# Tuning a minibinder against a DNA methyltransferase

The target is methylated-DNA--protein-cysteine methyltransferase from Candidatus Peregrinibacteria.

Target sequence: MITEVSTTRFETSLGWLSIRGTPRGILSVTFGVEEAAPQEQVFPFLEQCMHELEEYFSGNRRAFSVPLVMRGSDFQQRVWDALLEIPFGQTVTYGQLAKEVGHPGAARAVGTAVGDNPLAIIVPCHRVLPASGGIGEYASGSDRKEWLLRHEGVISRSAPV

Starting binder sequence: QRGPGDPTSEQLAEAIHTLYVMKDAAVASGAADRKETVAALSRIIKIFLKEYRKVYLEEEAAQ

Structure prediction before any mutation:
Amino acid sequence: MITEVSTTRFETSLGWLSIRGTPRGILSVTFGVEEAAPQEQVFPFLEQCMHELEEYFSGNRRAFSVPLVMRGSDFQQRVWDALLEIPFGQTVTYGQLAKEVGHPGAARAVGTAVGDNPLAIIVPCHRVLPASGGIGEYASGSDRKEWLLRHEGVISRSAPV
Amino acid sequence: QRGPGDPTSEQLAEAIHTLYVMKDAAVASGAADRKETVAALSRIIKIFLKEYRKVYLEEEAAQ
């Protein structure tokens, strides 16, 4: 039931974010949209989301309270719900996440669902690391993942990522 | 059980926007009490967001 979807943009030190939402909550947060778009109707949760993200980037917020409308398969939603439980400044491995969602040994399938996360930052897929070390892959680039991890106080090693 | 004087979700959305404008102005003001003002506005905004969600869902269900 998506009859009223609006998009807004939010400039960050990592570039522009595109935020899509409805009157019920936030549908997506995506990096890489840099063009000035006309401001569409701003639902209250879009405005809340922009303010919470501003607070996050300025170091004044560690957890988000804006309502989310996550659409995906049952497996995807279990993975995304598990991501939401990873606190600011902490990380898990893909294998640990696979165990958490009841599919030990399914780290590859979990990795695909992590990469399909529609809500950058708010659903904290950047907090999932490979067991082998380094920071691993991120849908919008490993440099952004590294920045987010440094911002949260997770110490990245000097090994190439 | 909403009365004719109770705000609509549209009216709550307008109020929330105004509160965010006031919060942004307080942040930018340089006033000595700006942190206290911002904290108070943040608490009020949280209350209004909760009421907005409740009223919006009631209106949607009545459709």

All structures and binding outcomes described here are computed predictions, and none has been measured.

## Trial 1: V21Q and R53L

The starting binder, our first reference, receives V21Q in helix 1 and R53L in helix 2, and is predicted to bind far better. Its R53 lies against the target's F45 and P67, whereas leucine keeps only F45. The binder's Y52 also gains a hydrogen bond to the backbone of target P23.

A compact hydrophobic side chain plausibly suits the phenylalanine ring better than a long, charged one. Position 21 has no lasting target contact with either residue, but the changes come together and share the credit. Both carry forward into the new reference.

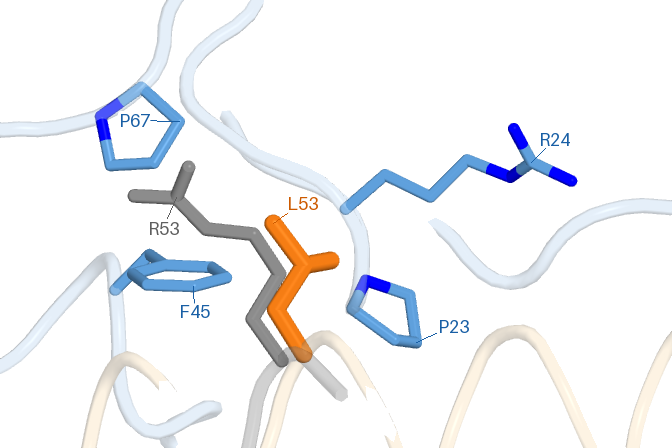
R53L beside target P23, R24, F45 and P67, with the old side chain in gray, the new one in orange and target residues in blue. Only one of the repeated predictions is pictured each time, with dashes for its possible hydrogen bonds; the text goes by what most predictions agree on, which may be fewer bonds.

## Trial 2: Y20F

With Y20F in helix 1, the modelled interaction gets much weaker. Phenylalanine rests against the target's E47, Q48 and H51 just as tyrosine does, so the contacts do not explain the loss. Only the hydroxyl is removed, which suggests that a polar tip on the ring matters among these polar neighbours. The reference keeps Y20.

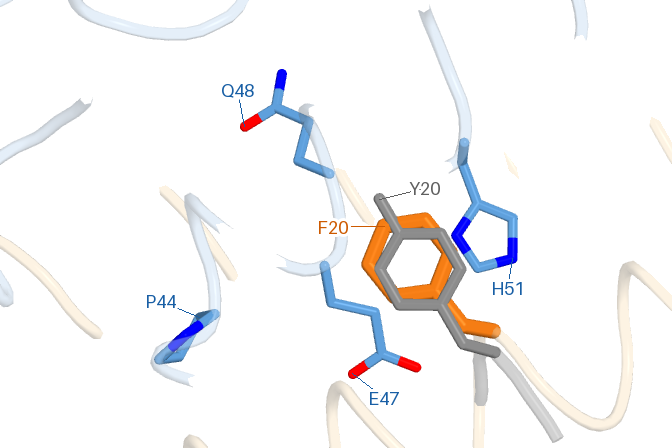
Y20F with target P44, E47, Q48 and H51.

## Trial 3: K35D

K35D reverses a charge in helix 2, and the variant ranks higher than the reference. Neither lysine nor aspartate makes steady contact with the target. Elsewhere, binder Y52 loses its hydrogen bond to target P23, and binder Y56 stops packing against target R24.

Those losses offer no explanation for the gain, which might instead reflect the binder's overall charge or folding. D35 joins Q21 and L53 in the reference.

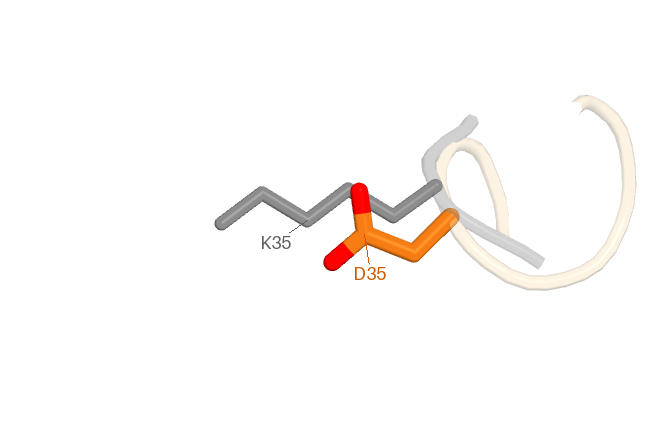
K35D, with no target residue near enough to be drawn.

## Trial 4: I16V and Y20L

Pairing I16V with Y20L, both in helix 1, gives a design predicted to bind worse. The binder's I16 sits against target P44, which the shorter valine only grazes. Leucine at position 20 keeps target E47 and H51 but loses Q48, while binder D24 gains packing against H51. Smaller side chains probably cover this target helix less fully, though their effects cannot be separated. Neither change is kept.

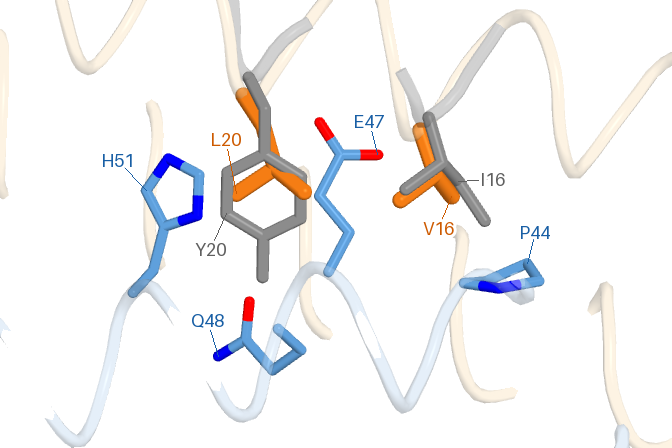
Y20L and I16V near target P44, E47, Q48 and H51.

## Trial 5: M22I and L53R

M22I in helix 1 and L53R in helix 2 together rank far lower. Position 22 has no stable target contact before or after. The restored arginine touches target P67 as well as F45, so reaching more of the target is no guarantee of improvement. This mirrors trial 1 and points toward leucine at position 53, although a second change again clouds the comparison. The reference stands.

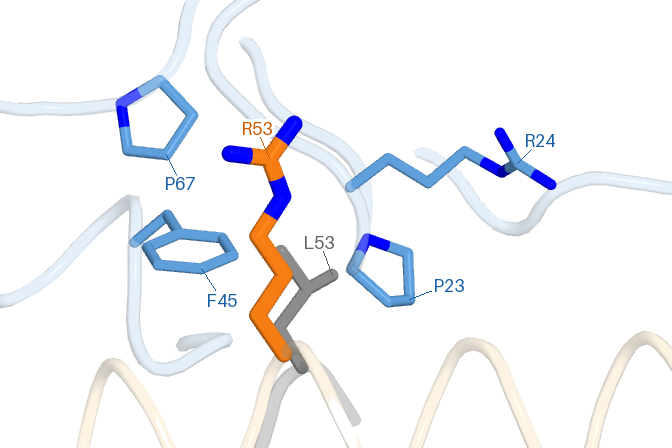
L53R with target P23, R24, F45 and P67.

## Trial 6: I16L and E60R

When I16L in helix 1 accompanies E60R in helix 2, the modelled interaction becomes far weaker. The binder adopts a different pose, with position 16 leaving target P44 and merely brushing target I155. The salt bridge from binder E60 to target R24 disappears, and the new arginine finds no steady partner. Charge repulsion, altered packing or both could displace the binder. Both changes are dropped.

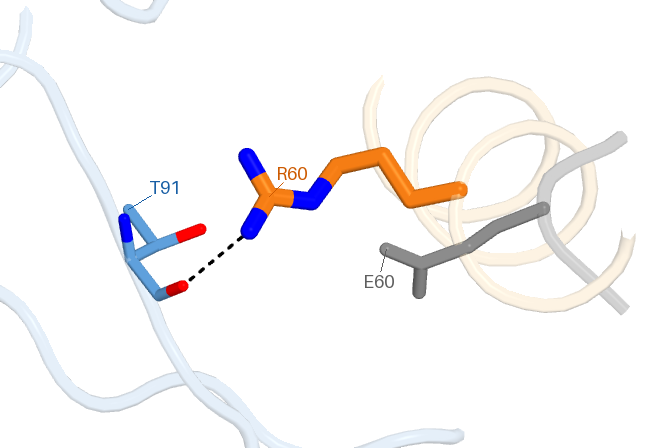
E60R near target T91, with the old binder laid onto the new pose.

## Trial 7: E60K

The single change E60K is predicted to make binding far worse. In the reference, this glutamate near the end of helix 2 pairs with target R24; with lysine, the binder cannot be placed reliably. The likely cause is that a positive charge replaces a negative one facing the arginine. E60 stays.

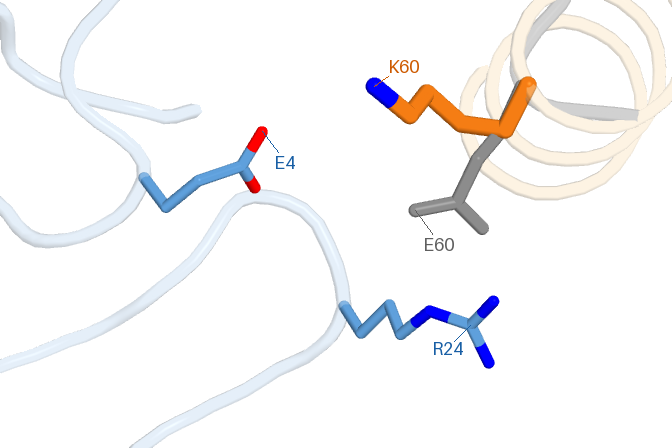
E60K beside target E4 and R24, with the variant laid onto the earlier design's pose.

## Trial 8: L53W

L53W puts a large aromatic group on helix 2, and the design ranks far below the reference. Leucine fits against target F45, but the tryptophan variant has no trustworthy pose from which to read contacts. Both residues are hydrophobic, so bulk or shape is the more probable obstacle. Leucine is retained.

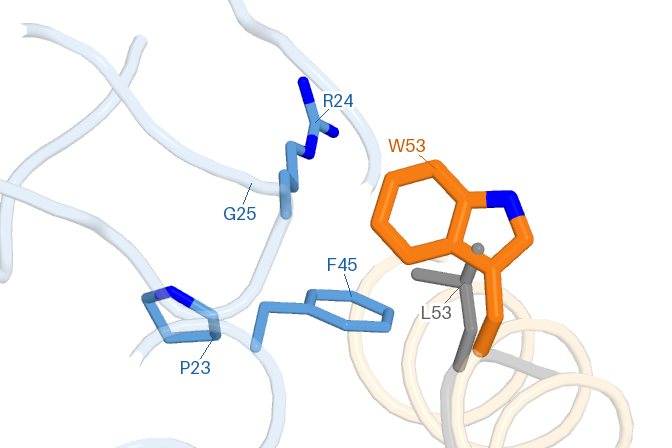
L53W with target P23, R24, G25 and F45.

## Trial 9: D24F and L53Y

A variant carrying D24F in helix 1 and L53Y in helix 2 is predicted to bind much worse. Binder D24 forms a hydrogen bond with target H51, whereas phenylalanine lacks the necessary polar atoms and hardly reaches the histidine. Tyrosine at position 53 keeps target F45 and adds R24. The lost bond and the extra bulk may each contribute, and neither change goes forward.

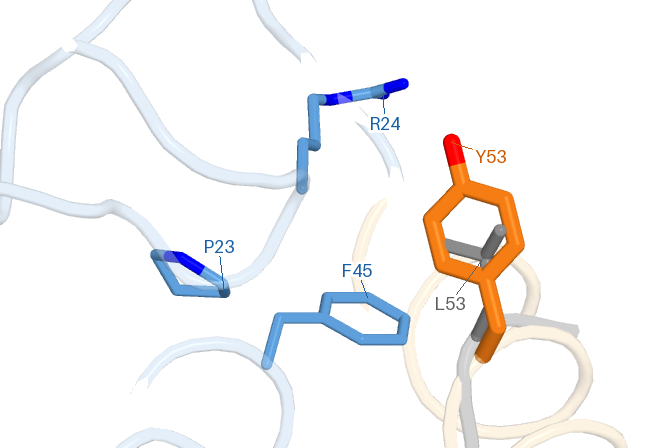
L53Y beside target P23, R24 and F45.

## Trial 10: A25E

A25E in helix 1 leaves the ranking about the same. Neither alanine nor glutamate engages the target consistently, which probably explains the tolerance. Set beside K35D, this suggests that extra negative charge does not help just anywhere on the binder. The reference keeps A25.

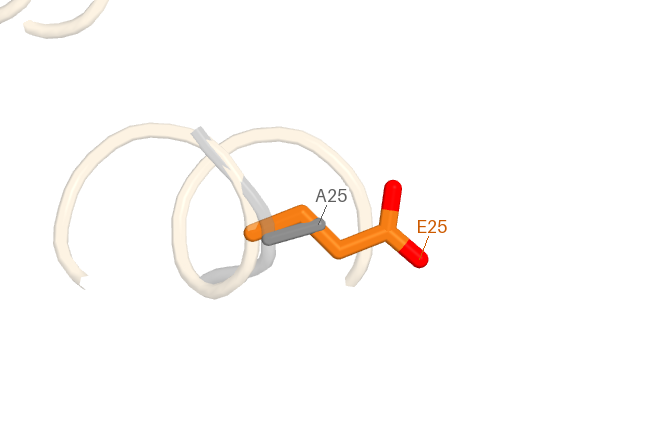
A25E, with no target residue close enough to show.

## Trial 11: Y56S and L57Y

The neighbouring helix 2 changes Y56S and L57Y greatly weaken the modelled interaction. In the reference, Y56 and L57 cover a target loop, lying against its P23 and R24 respectively. The variant's placement is too uncertain to assign contacts. Serine removes a ring well suited to packing against proline, while tyrosine may crowd the arginine; either could be responsible. The pair is set aside.

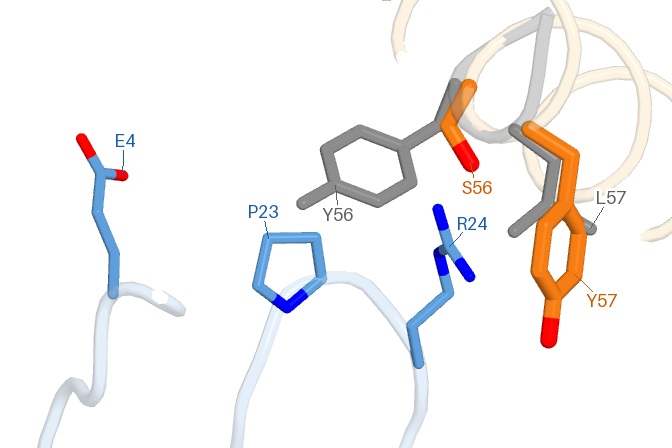
Y56S and L57Y near target E4, P23 and R24.

## Trial 12: I16V and Y52W

Combining I16V with Y52W sends the design far down the ranking. The original residues converge on target P44 from the binder's two helices, and Y52 also meets target F45. No dependable pose emerges for the variant. Shrinking one side chain while enlarging the other may spoil their shared fit around the proline. The reference is unchanged.

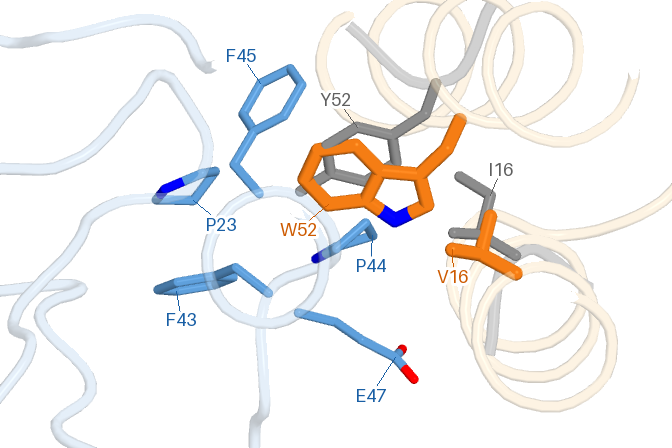
Y52W and I16V with target P23, F43, P44, F45 and E47.

## Trial 13: L53M and L57A

With L53M and L57A in helix 2, the binder is predicted to bind far worse. Methionine keeps target F45 and extends to P67, but alanine retains little of leucine's contact with target R24. Binder Y56 now leans on that arginine, apparently without compensating. Lost packing at position 57 and greater flexibility at position 53 are both plausible costs. Both leucines stay.

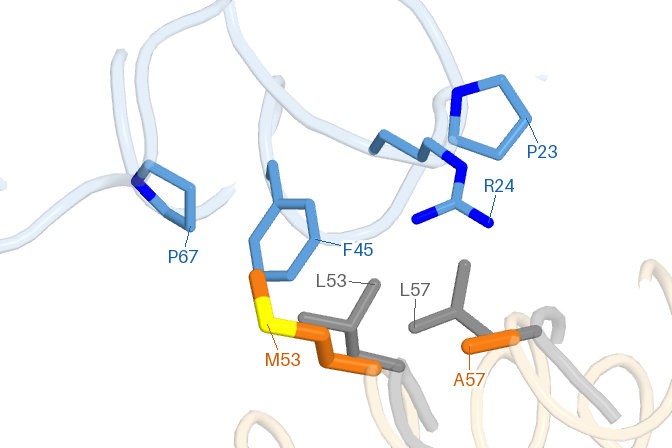
L53M and L57A beside target P23, R24, F45 and P67.

## Trial 14: Y20S and L53M

Y20S in helix 1, together with L53M in helix 2, makes the modelled interaction much weaker. The binder has no reliable placement, so its new contacts are unknown. Serine is probably too short to span target E47, Q48 and H51 as tyrosine does. Methionine also replaces the leucine against target F45, and its share remains unresolved. Neither change is adopted.

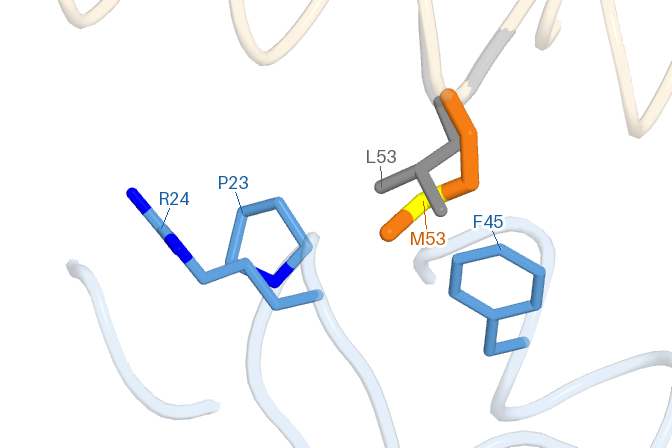
L53M near target P23, R24 and F45, with the variant laid onto the earlier design's pose.

## Trial 15: K23N

After K23N in helix 1, the design ranks lower. The binder's lysine forms a salt bridge with target E55, while the shorter, neutral asparagine has no persistent partner. Binder Y56 picks up packing against target R24, but losing the charge pair appears to outweigh that. K23 remains in the reference.

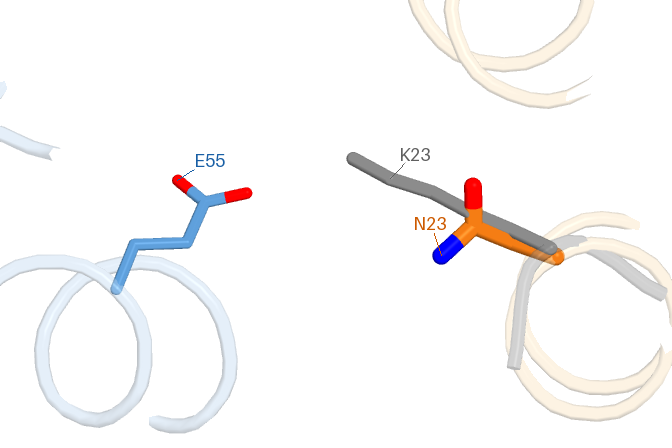
K23N with target E55.

## Trial 16: Y20L and L49Y

Predicted binding is far worse with Y20L in helix 1 and L49Y in helix 2. The reference's L49 nestles among target P44, F45 and Q48, and its Y20 also reaches Q48. The variant cannot be positioned with confidence. Y20L was part of a milder loss in trial 4, hinting that tyrosine is too bulky at position 49, though L49Y is not tested alone. Both changes are discarded.

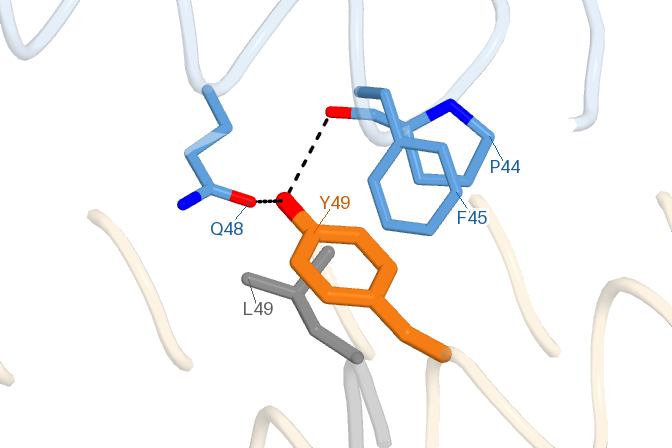
L49Y beside target P44, F45 and Q48.

## Trial 17: Y20E

On its own, Y20E ranks far lower than the reference. The ring that lies along target E47, Q48 and H51 is gone, and no convincing pose is found. Glutamate offers less packing surface and may be repelled by E47. Taken with Y20F, this suggests that the site needs both the ring and its hydroxyl, so tyrosine stays.

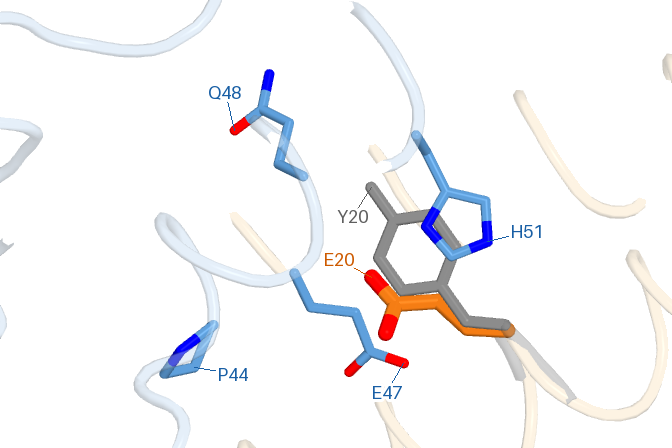
Y20E with target P44, E47, Q48 and H51, the variant laid onto the earlier design's pose.

## Trial 18: L53Y

The modelled interaction gets far weaker with L53Y alone. Tyrosine touches target R24 in addition to leucine's partner, F45, and binder D24 ends up near the similarly charged target E54. The larger ring may shift how the binder sits. This change is thus sufficient for a large loss, leaving the effect of D24F in trial 9 unknown. L53 is kept.

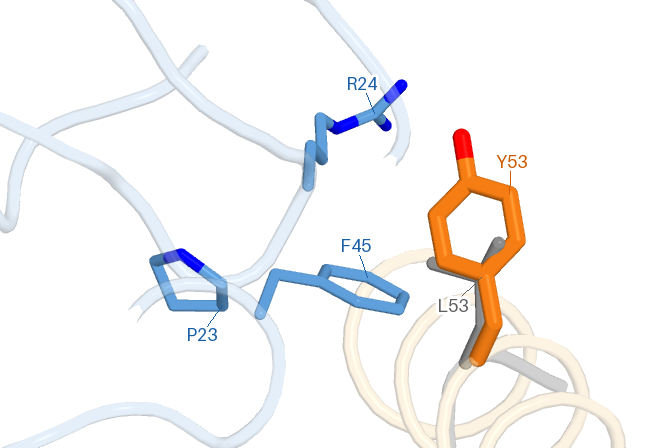
L53Y with target P23, R24 and F45.

## Trial 19: Y52W

Made singly in helix 2, Y52W gives a design predicted to bind much worse. Tryptophan preserves tyrosine's packing against target P44 and F45 and adds P23, while binder D24 again approaches the negative charge of target E54. The contacts do not settle the cause, but extra bulk or the missing hydroxyl could disturb the fit. The reference retains Y52.

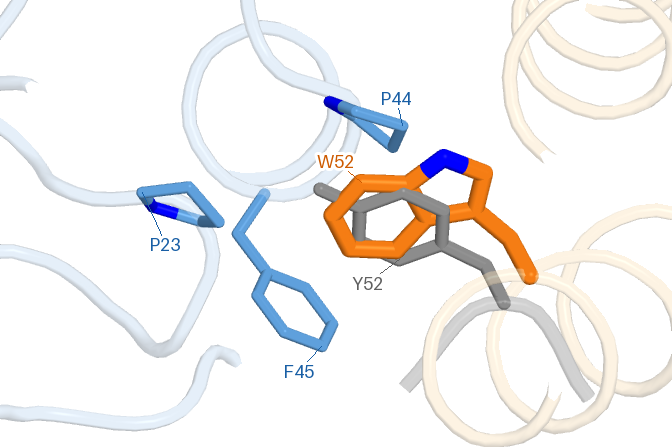
Y52W beside target P23, P44 and F45.

## What the target wants from a binder

The best design overall comes from trial 3 and carries V21Q, K35D and R53L. It is predicted to bind far better than the start, with a confidently modelled interface.

Final binder sequence: QRGPGDPTSEQLAEAIHTLYQMKDAAVASGAADRDETVAALSRIIKIFLKEYLKVYLEEEAAQ

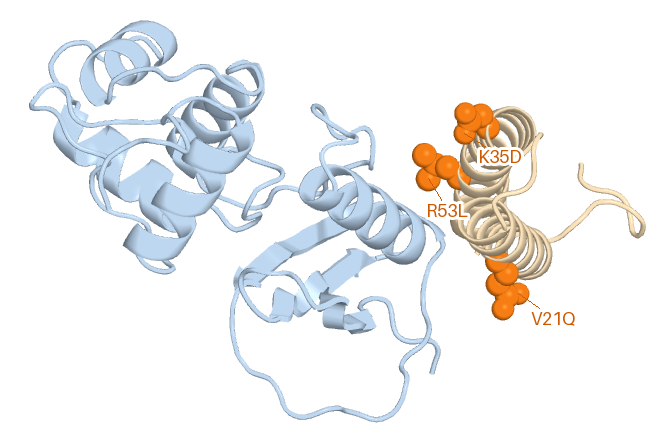
The whole final complex, with the target in pale blue, the binder in pale orange and side chains that differ from the start as orange spheres.

The predictions favor closely fitted hydrophobic packing around target P44 and F45, supplied by binder A13, I16, L49, Y52 and L53. Single changes support leucine over large aromatics at position 53, and tyrosine over tryptophan at position 52. Binder Y56 and L57 extend the packing onto target P23 and R24, although the evidence for them, as for binder I16 and L49, comes from paired changes.

Along the polar part of the target helix, the predictions favor tyrosine at binder position 20, against target E47, Q48 and H51. Binder H17 and D24 add hydrogen bonds to target E47 and H51 respectively, though neither is tested alone. Opposite charges secure the ends of the interface, with binder K23 facing target E55 and binder E60 facing target R24. Away from the contacts, aspartate is preferred to lysine at binder position 35, for reasons that remain unclear.

The changes to avoid in the binder, according to these predictions, are larger rings at positions 52 and 53, a positive charge at position 60, loss of the charge at position 23, and removal of either the ring or the hydroxyl of Y20.